A tryptophan on one of the strands of this target, a leucine-rich repeat domain from Hexamita inflata, offered a binder a broad aromatic surface. Beside it lay a methionine, and beyond that a stretch of loops rich in arginine and lysine.

The target: MTCYKNALNSFTYRHDGSSFSESVLNQFGDYNFSRLNLEQFNVNDLHLNVLRLNLSHNNIFELNFVYCFPNIRVLNILDTLITDFECLKYLQKLRMLFVDEKYFDAVVQILGTDKRKRKIWINGKKLVI

The starting design, an 86-residue minibinder: MSRIEIIISLKIQILKKQIAVQPLVEKANKARAELKKLIDEGADNKEIIKKANELKKLDKKVDKRNDKITDLAIELQEEKEELAKE

Structure prediction before any mutation:
């Protein structure tokens, strides 16, 4: 739980200057920040307890925050302003991803550069890459 | 079993496994905090290595449990998608 509290203290977001606490659905490593009008998602520490992260339907444009969440299994970045997905290859435990369909092929290419084949679901489609 | 019954069963299985892994997660978190304390205090290297190995084993067990939960979560998502087509 110590790492968990630090994650909350590290999050900064919202264009109106407000911050959001862990009371946004956080049960068993599930963090849901969907549809919060976020323009940035700044993370200062390593957060090992985050397993599923939903940032969908926000105006965030950087994906480098994933370096702080090495244990993510499920990531939802649908309907965001992210256009550079290179960071995704560092998520060694990723099993399920939701991303805008126009980036599907690019994401498959990036994740397919791993030396080990892995089974992953992208937008509900099972792939072995 | 009907698709709705399969979905309910998967949700129950996931919840049971999430609850069951929490004591192991807590044990891993305690070991991690103790390791940090040993390092900060400049403890003997053998003591630090022993605690680090304990933590590594605990983290591996937690990862295994979380991977099995993720398998069920993926199966649940697939069943929800099939239900939406019906």
């Amino acid at each position: 739980m110590t790492c968990y509290k630090n994650a909350l203290n590290s999050f900064t977001y919202r264009h109106d200057g407000s911050s959001f606490s862990e009371s946004v659905l956080n049960q068993f490593g599930d963090y849901n920040f969907s549809r919060l009008n976020l323009e940035q998602f700044n993370v200062n520490d390593l957060h090992l307890n985050v397993l599923r992260l939903n940032l969908s339907h926000n105006n965030i444009f950087e994906l480098n925050f994933v370096y702080c969440f090495p244990n993510i299994r499920v990531l939802n970045i649908l309907d965001t302003l992210i256009t550079d997905f290179e960071c995704l290859k560092y998520l060694q435990k990723l099993r399920m991803l939701f991303v805008d369909e126009k980036y599907f092929d690019a994401v498959v290419q990036i994740l397919g550069t791993d030396k080990r084949k892995r089974k992953i679901w992208i937008n509900g489609k099972k792939l072995v890459i | 079993m009907s698709r709705i019954e399969i979905i309910i069963s998967l949700k129950i299985q996931i919840l049971k496994k999430q609850i069951a892994v929490q004591p192991l997660v807590e044990k891993a978190n305690k070991a991690r905090a103790e390791l940090k304390k040993l390092i900060d205090e400049g403890a003997d290297n053998k003591e630090i290595i022993k605690k680090a190995n304990e933590l590594k084993k605990l983290d591996k067990k937690v990862d295994k449990r979380n991977d099995k939960i993720t398998d069920l979560a993926i199966e649940l998502q697939e069943e929800k998608e099939e239900l939406a087509k019906e």

No experiments lie behind what follows; every structure and every effect on binding was predicted by computer.

At the start, the binder's first helix met target F28 and L48. Its second helix ran past target L51, R73, K93 and R95 to M96 and the tryptophan, W121. Each variant was built on the best design so far, the incumbent, and compared with it. Every replacement named is in the binder.

## K56E

K56, on the second helix, made no lasting contact with the target. K56E was predicted to improve binding, and the variant became the incumbent. E56 stayed clear of the target too, though binder L15 now rested on target F28. Any benefit was presumably indirect, perhaps from a more negative binder facing a basic site.

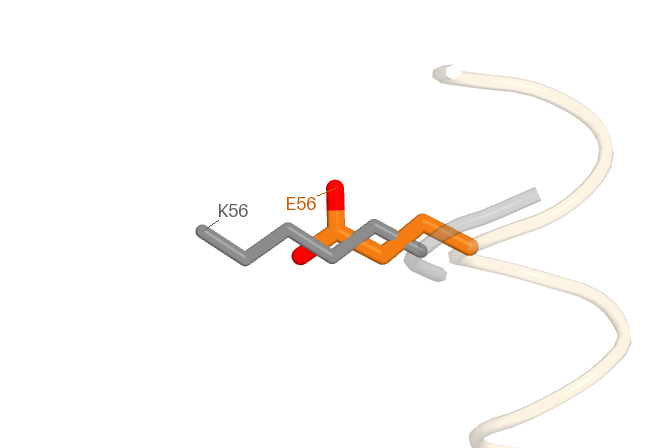
K56E, with no target residue near enough to draw; in the close-ups, old side chains are gray, new ones orange and target residues blue. The close-ups each come from a single predicted structure, whose polar contacts are dashed; a bond that most other predictions lack is treated as absent in the text.

## N66D

N66 lay against target L51. In silico, N66D lowered the predicted affinity, and it was dropped. D66 still touched L51, so the contacts did not explain the loss, although holding a charge against a leucine may have been costly.

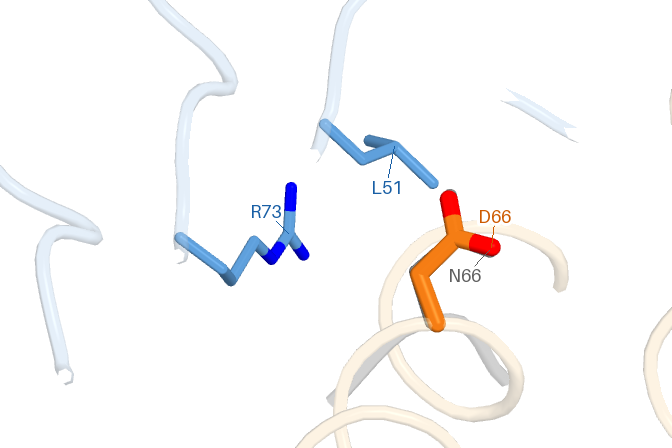
N66D beside target L51 and R73.

## N66S and D71N

N66S shortened the residue next to target L51, while D71N neutralized the salt-bridge partner of target R95. Given both, the binder was expected to bind much worse. It could no longer be placed reliably on the target. Losing the charge pair was a plausible cause, but the two effects could not be separated.

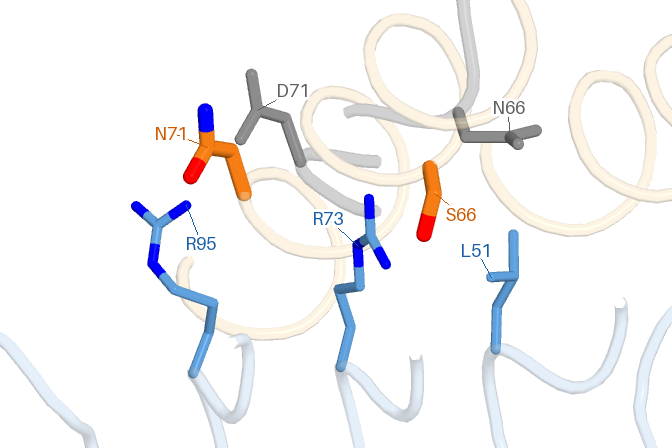
N66S and D71N with target L51, R73 and R95.

## I74F

I74 nestled among target R95, M96 and W121. The I74F variant showed far weaker modelled binding than the incumbent. No trustworthy complex emerged. Since phenylalanine is also hydrophobic, this spot seemed to depend on the size and branched shape of isoleucine.

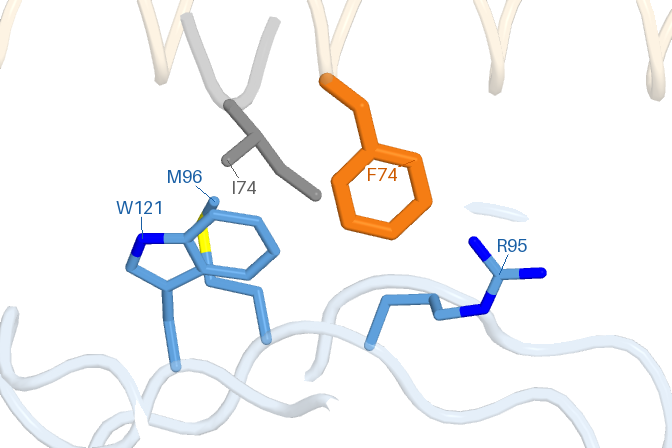
I74F among target R95, M96 and W121.

## R32K, D63L and I74L

R32 leaned on target L48, D63 formed salt bridges with target R73 and K93, and I74 sat by target M96 and W121. R32K, D63L and I74L left the design a much weaker binder in prediction. Its position became uncertain. Leucine at 63 could not pair with a charge, though even the two conservative replacements may have contributed.

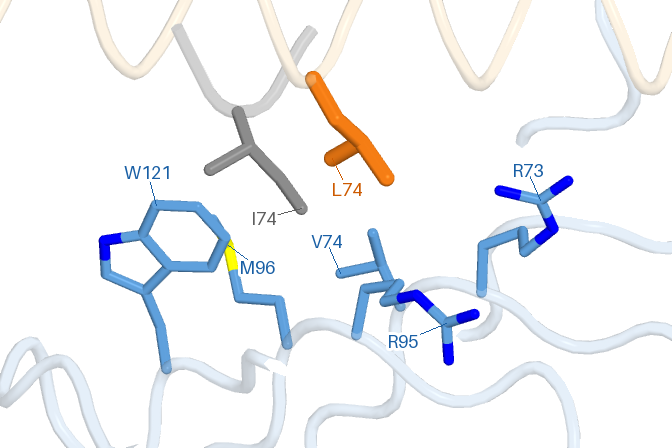
I74L with target R95, M96 and W121 among its neighbors.

## Q18N and R32L

On the first helix, Q18 touched target F28 and R32 touched target L48. Q18N with R32L was predicted to impair binding severely. The model settled on no dependable arrangement. Both new side chains were shorter and may have fallen short of their partners.

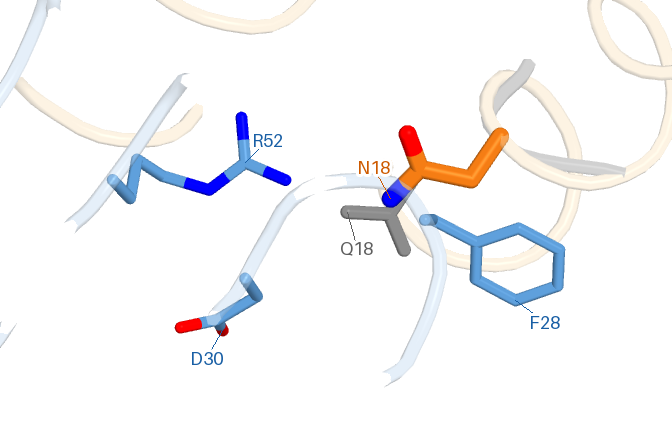
Q18N near target F28, D30 and R52.

## R32E, E78V and E81R

R32E reversed the charge beside target L48, E78V removed a hydrogen bond to target W121, and E81R changed a residue that only grazed target G124. The trio lowered the computed affinity sharply. Without a credible complex to inspect, no one replacement could be blamed.

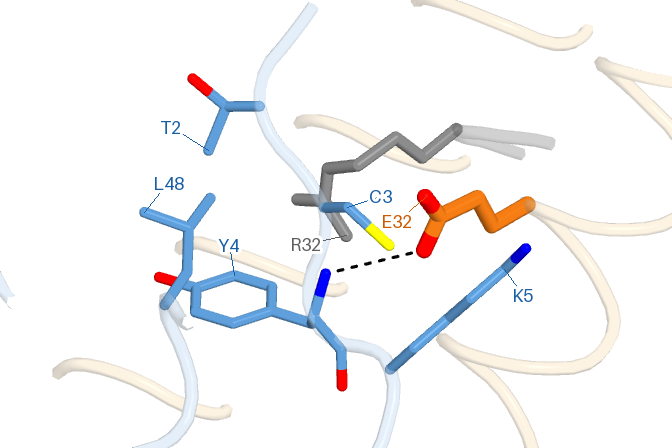
R32E near target L48 and residues T2 to K5.

## Q22N and N66D

Q22 rested on target F28, and N66 on target L51. With Q22N and N66D, the binder was expected to bind much worse. Its placement was unreliable. N66D alone had cost less, which suggested that shortening Q22 added to the damage.

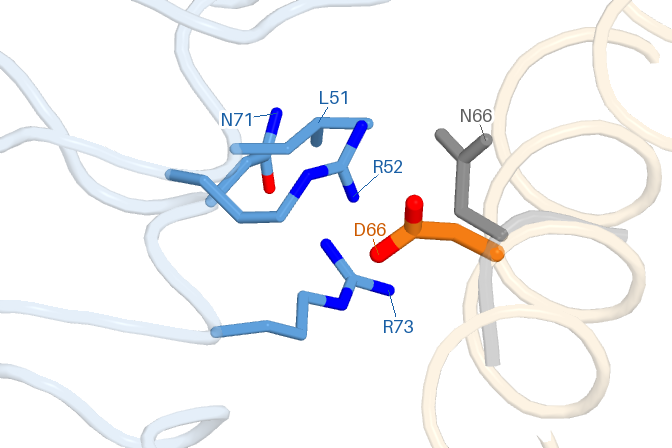
N66D near target L51 and R73, with the variant laid onto the earlier design's pose.

## D63Q, N66Y and D67W

D63 and D67 both paired with target R73, D63 also reached target K93, and N66 met target L51. The D63Q, N66Y and D67W variant was predicted to bind far more weakly than the incumbent. No convincing fit was found. Exchanging two acids for neutral residues while adding two large rings probably suited these basic loops poorly.

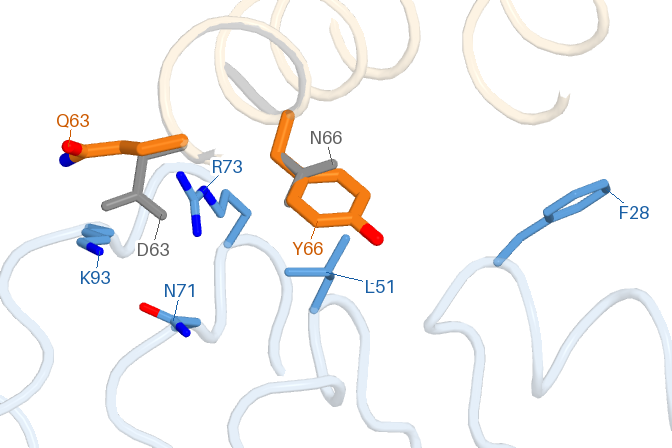
D63Q and N66Y near target L51, R73 and K93, with the variant laid onto the earlier design's pose.

## L15Y and E81R

L15 lay on target F28, and E81 brushed target G124. L15Y and E81R left a much weaker binder, by prediction. Y15 kept the F28 contact, and R81 skimmed target N123 and G124. These small shifts did not account for so large a loss.

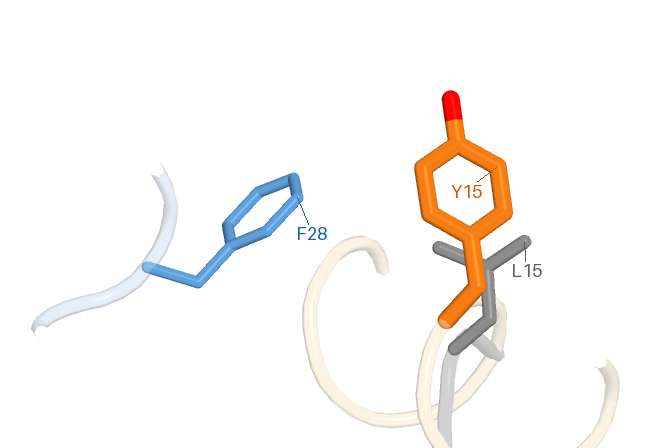
L15Y against target F28.

## D63T and D67N

D63 bridged to target R73 and K93, and D67 to target R73. D63T with D67N greatly impaired modelled binding. The binder lost any well-defined position. Both new residues were small and polar, so the missing negative charge looked like the cause.

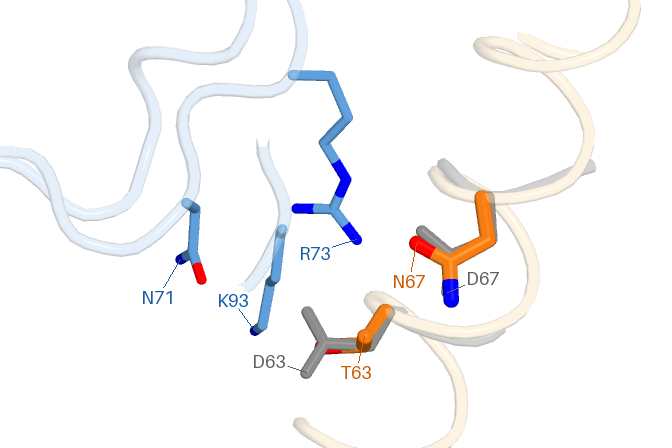
D63T and D67N near target R73 and K93, with the variant laid onto the earlier design's pose.

## D67E, D71S and E78D

D67 paired with target R73, D71 paired with target R95, and E78 hydrogen-bonded to target W121. In silico, D67E, D71S and E78D together cut the expected affinity steeply. The predicted complex was too doubtful to read. D71S alone among them removed a charge, making it a suspect, but the altered reach of the other acids could also have mattered.

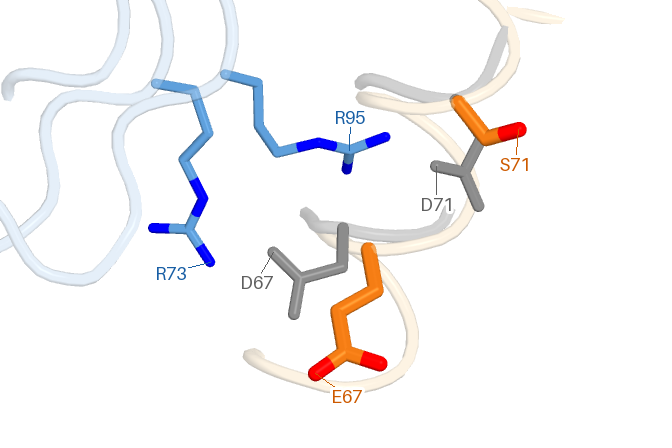
D67E and D71S by target R73 and R95, with the variant laid onto the earlier design's pose.

## I19P, R32M and I74S

I19 touched target F28, R32 touched target L48, and I74 lay among target R95, M96 and W121. Given I19P, R32M and I74S, the binder was predicted to bind much worse. It found no reliable seat. Proline tends to break helices and serine offers little hydrophobic surface, so both ends of the interface may have suffered.

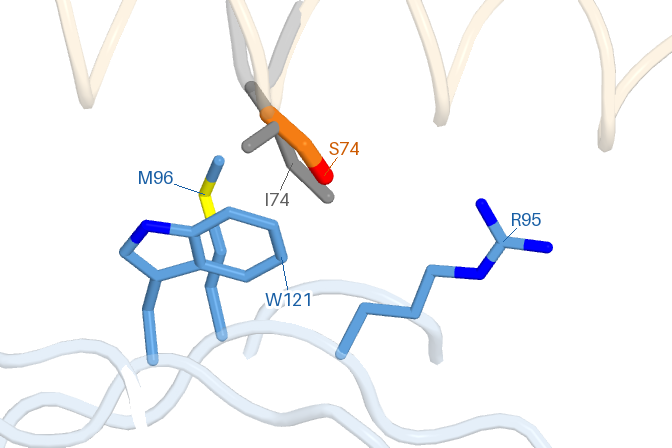
I74S facing target R95, M96 and W121.

## A31V and A73E

Neither A31 on the first helix nor A73 on the second made lasting contact with the target. The A31V and A73E variant showed far stronger computed binding than the incumbent, and it took over that role.

V31 remained out of contact, while binder E73 lay against target R52 and formed a salt bridge with it. Binder N66 gained contact with target R73, Q77 reached target W121, and E78 traded its hydrogen bond to W121 for a salt bridge with target K126. Target R73 lost its contact with T70 and a backbone hydrogen bond involving D63. The new charge pairs offered a likely explanation, though neither replacement was tried alone.

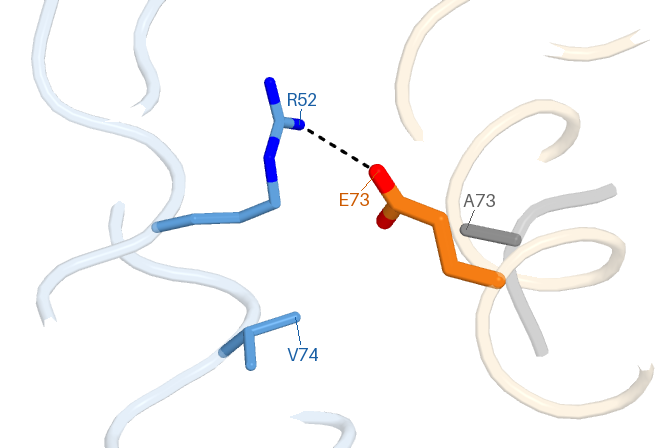
A73E beside target R52 and V74.

## R32E

R32 still leaned on target L48. R32E, this time by itself, left a much weaker predicted binder. E32 touched target T2 instead, and binder T70 took over from N66 against target R73. Arginine's length, its positive charge or both apparently mattered here.

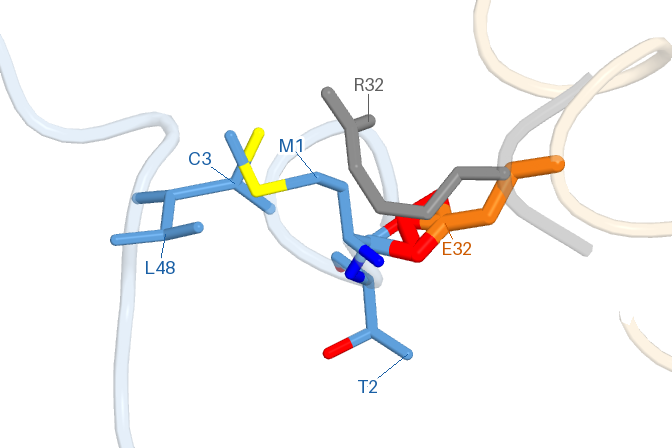
R32E with target M1, T2, C3 and L48.

## I19Q, D71Y and I74W

I19 met target F28, D71 paired with target R95, and I74 sat against target R95, M96 and W121. I19Q, D71Y and I74W were expected to impair binding badly. No dependable complex was obtained. The variant gave up a hydrophobic residue and an acid, and tryptophan may have been too bulky where phenylalanine had already fared poorly.

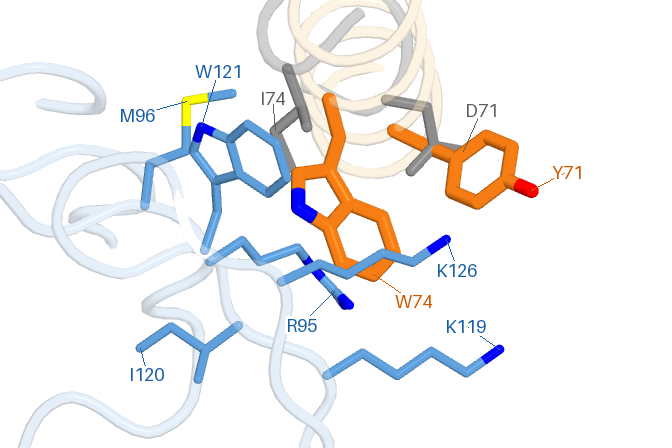
I74W and D71Y near target R95, M96, W121 and K126.

## R32V and D67Y

R32 contacted target L48, and D67 formed a salt bridge with target R73. R32V with D67Y lowered the modelled affinity drastically. The binder's placement was again in doubt. Valine lacked arginine's reach and tyrosine lacked aspartate's charge, and either could have been responsible.

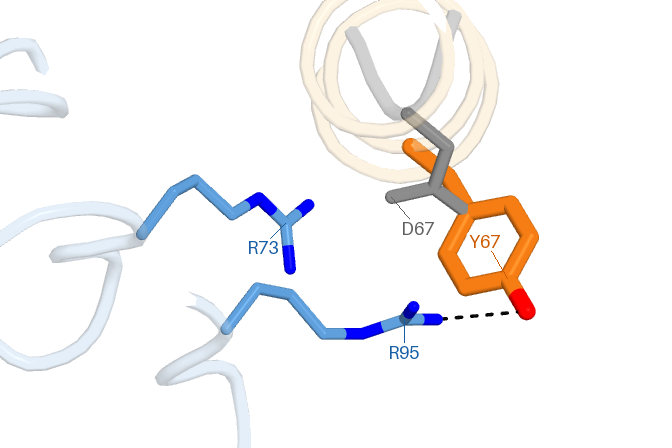
D67Y beside target R73 and R95.

## L15V, Q22G and N66D

L15 and Q22 both lay on target F28, while N66 touched target L51 and R73. With L15V, Q22G and N66D, the binder was expected to bind much worse.

V15 and G22 let go of F28, as did binder I19. On the second helix, I74 lost target R95 and E81 lost target W121. D66 left L51 but formed a salt bridge with target R73, and D67 gained one with target R95. The added charge pairs apparently could not make up for the lost packing.

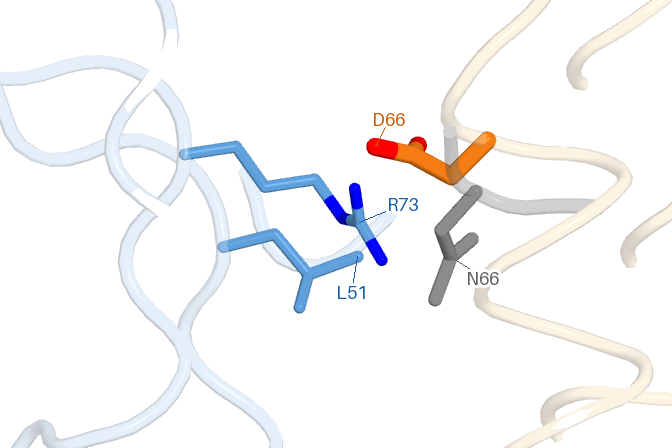
N66D with target L51 and R73.

## D67E, T70D and E81D

D67 paired with target R73, T70 rested on target R95, and E81 lay against target W121. The D67E, T70D and E81D variant was predicted to bind more strongly than the incumbent, and it was kept.

D70 lay against both target R73 and R95 and formed salt bridges with them. E67 only grazed those arginines, and D81 only grazed W121. Binder E73 stopped resting on target R52, and I74 on target R95. An acid placed between the arginines plausibly outweighed these losses, although T70D was never isolated.

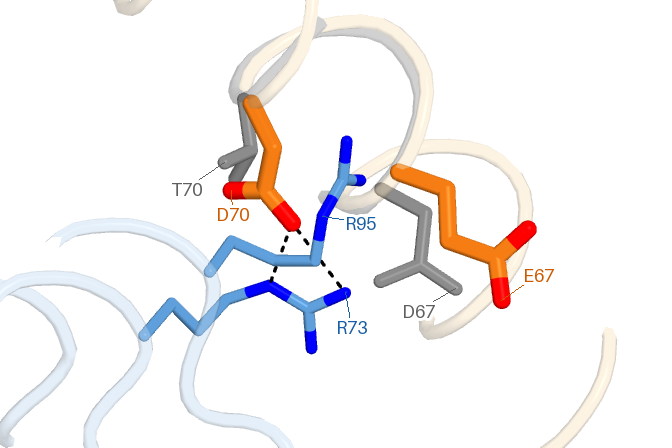
T70D and D67E with target R73 and R95.

## The resulting design

That last variant was the best overall. It carried A31V, K56E, D67E, T70D, A73E and E81D, had a confidently modelled interface, and was predicted to bind far better than the start.

Its sequence: MSRIEIIISLKIQILKKQIAVQPLVEKANKVRAELKKLIDEGADNKEIIKKANELEKLDKKVDKRNEKIDDLEIELQEEKDELAKE

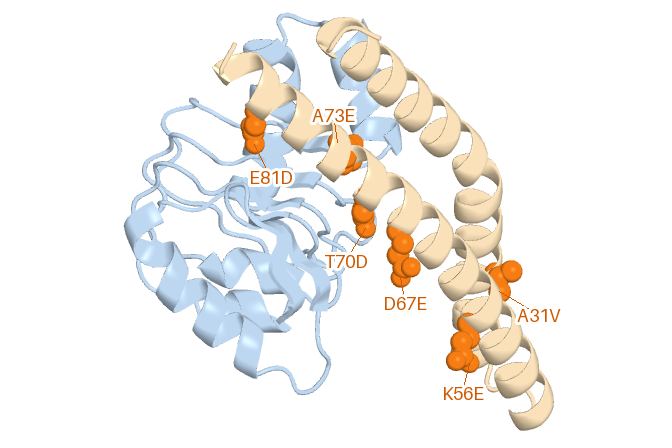
The whole final complex, with the target pale blue, the binder pale orange and side chains that differ from the start as orange spheres.

## What this target wants

The predictions favored acids along the second helix: binder D63 for target R73 and K93, D70 for target R73 and R95, D71 for R95, and E78 for target K126. Placement mattered, since neutral asparagine did better than aspartate at binder position 66. Binder E73 arrived with the largest gain, but it ended up near the like-charged target D30, so its final value was uncertain.

The predictions also favored close packing around those charges. Binder I74 fitted target M96 and W121, with Q77 alongside touching both and target F98. On the first helix, L15, Q18, I19 and Q22 covered target F28, and the long, basic R32 reached target L48.

The clearest things to avoid, each tested alone, were phenylalanine at binder position 74, glutamate at 32 and, less severely, aspartate at 66. Combined replacements also argued against neutralizing the acids that face the basic loops or trimming the side chains around target F28.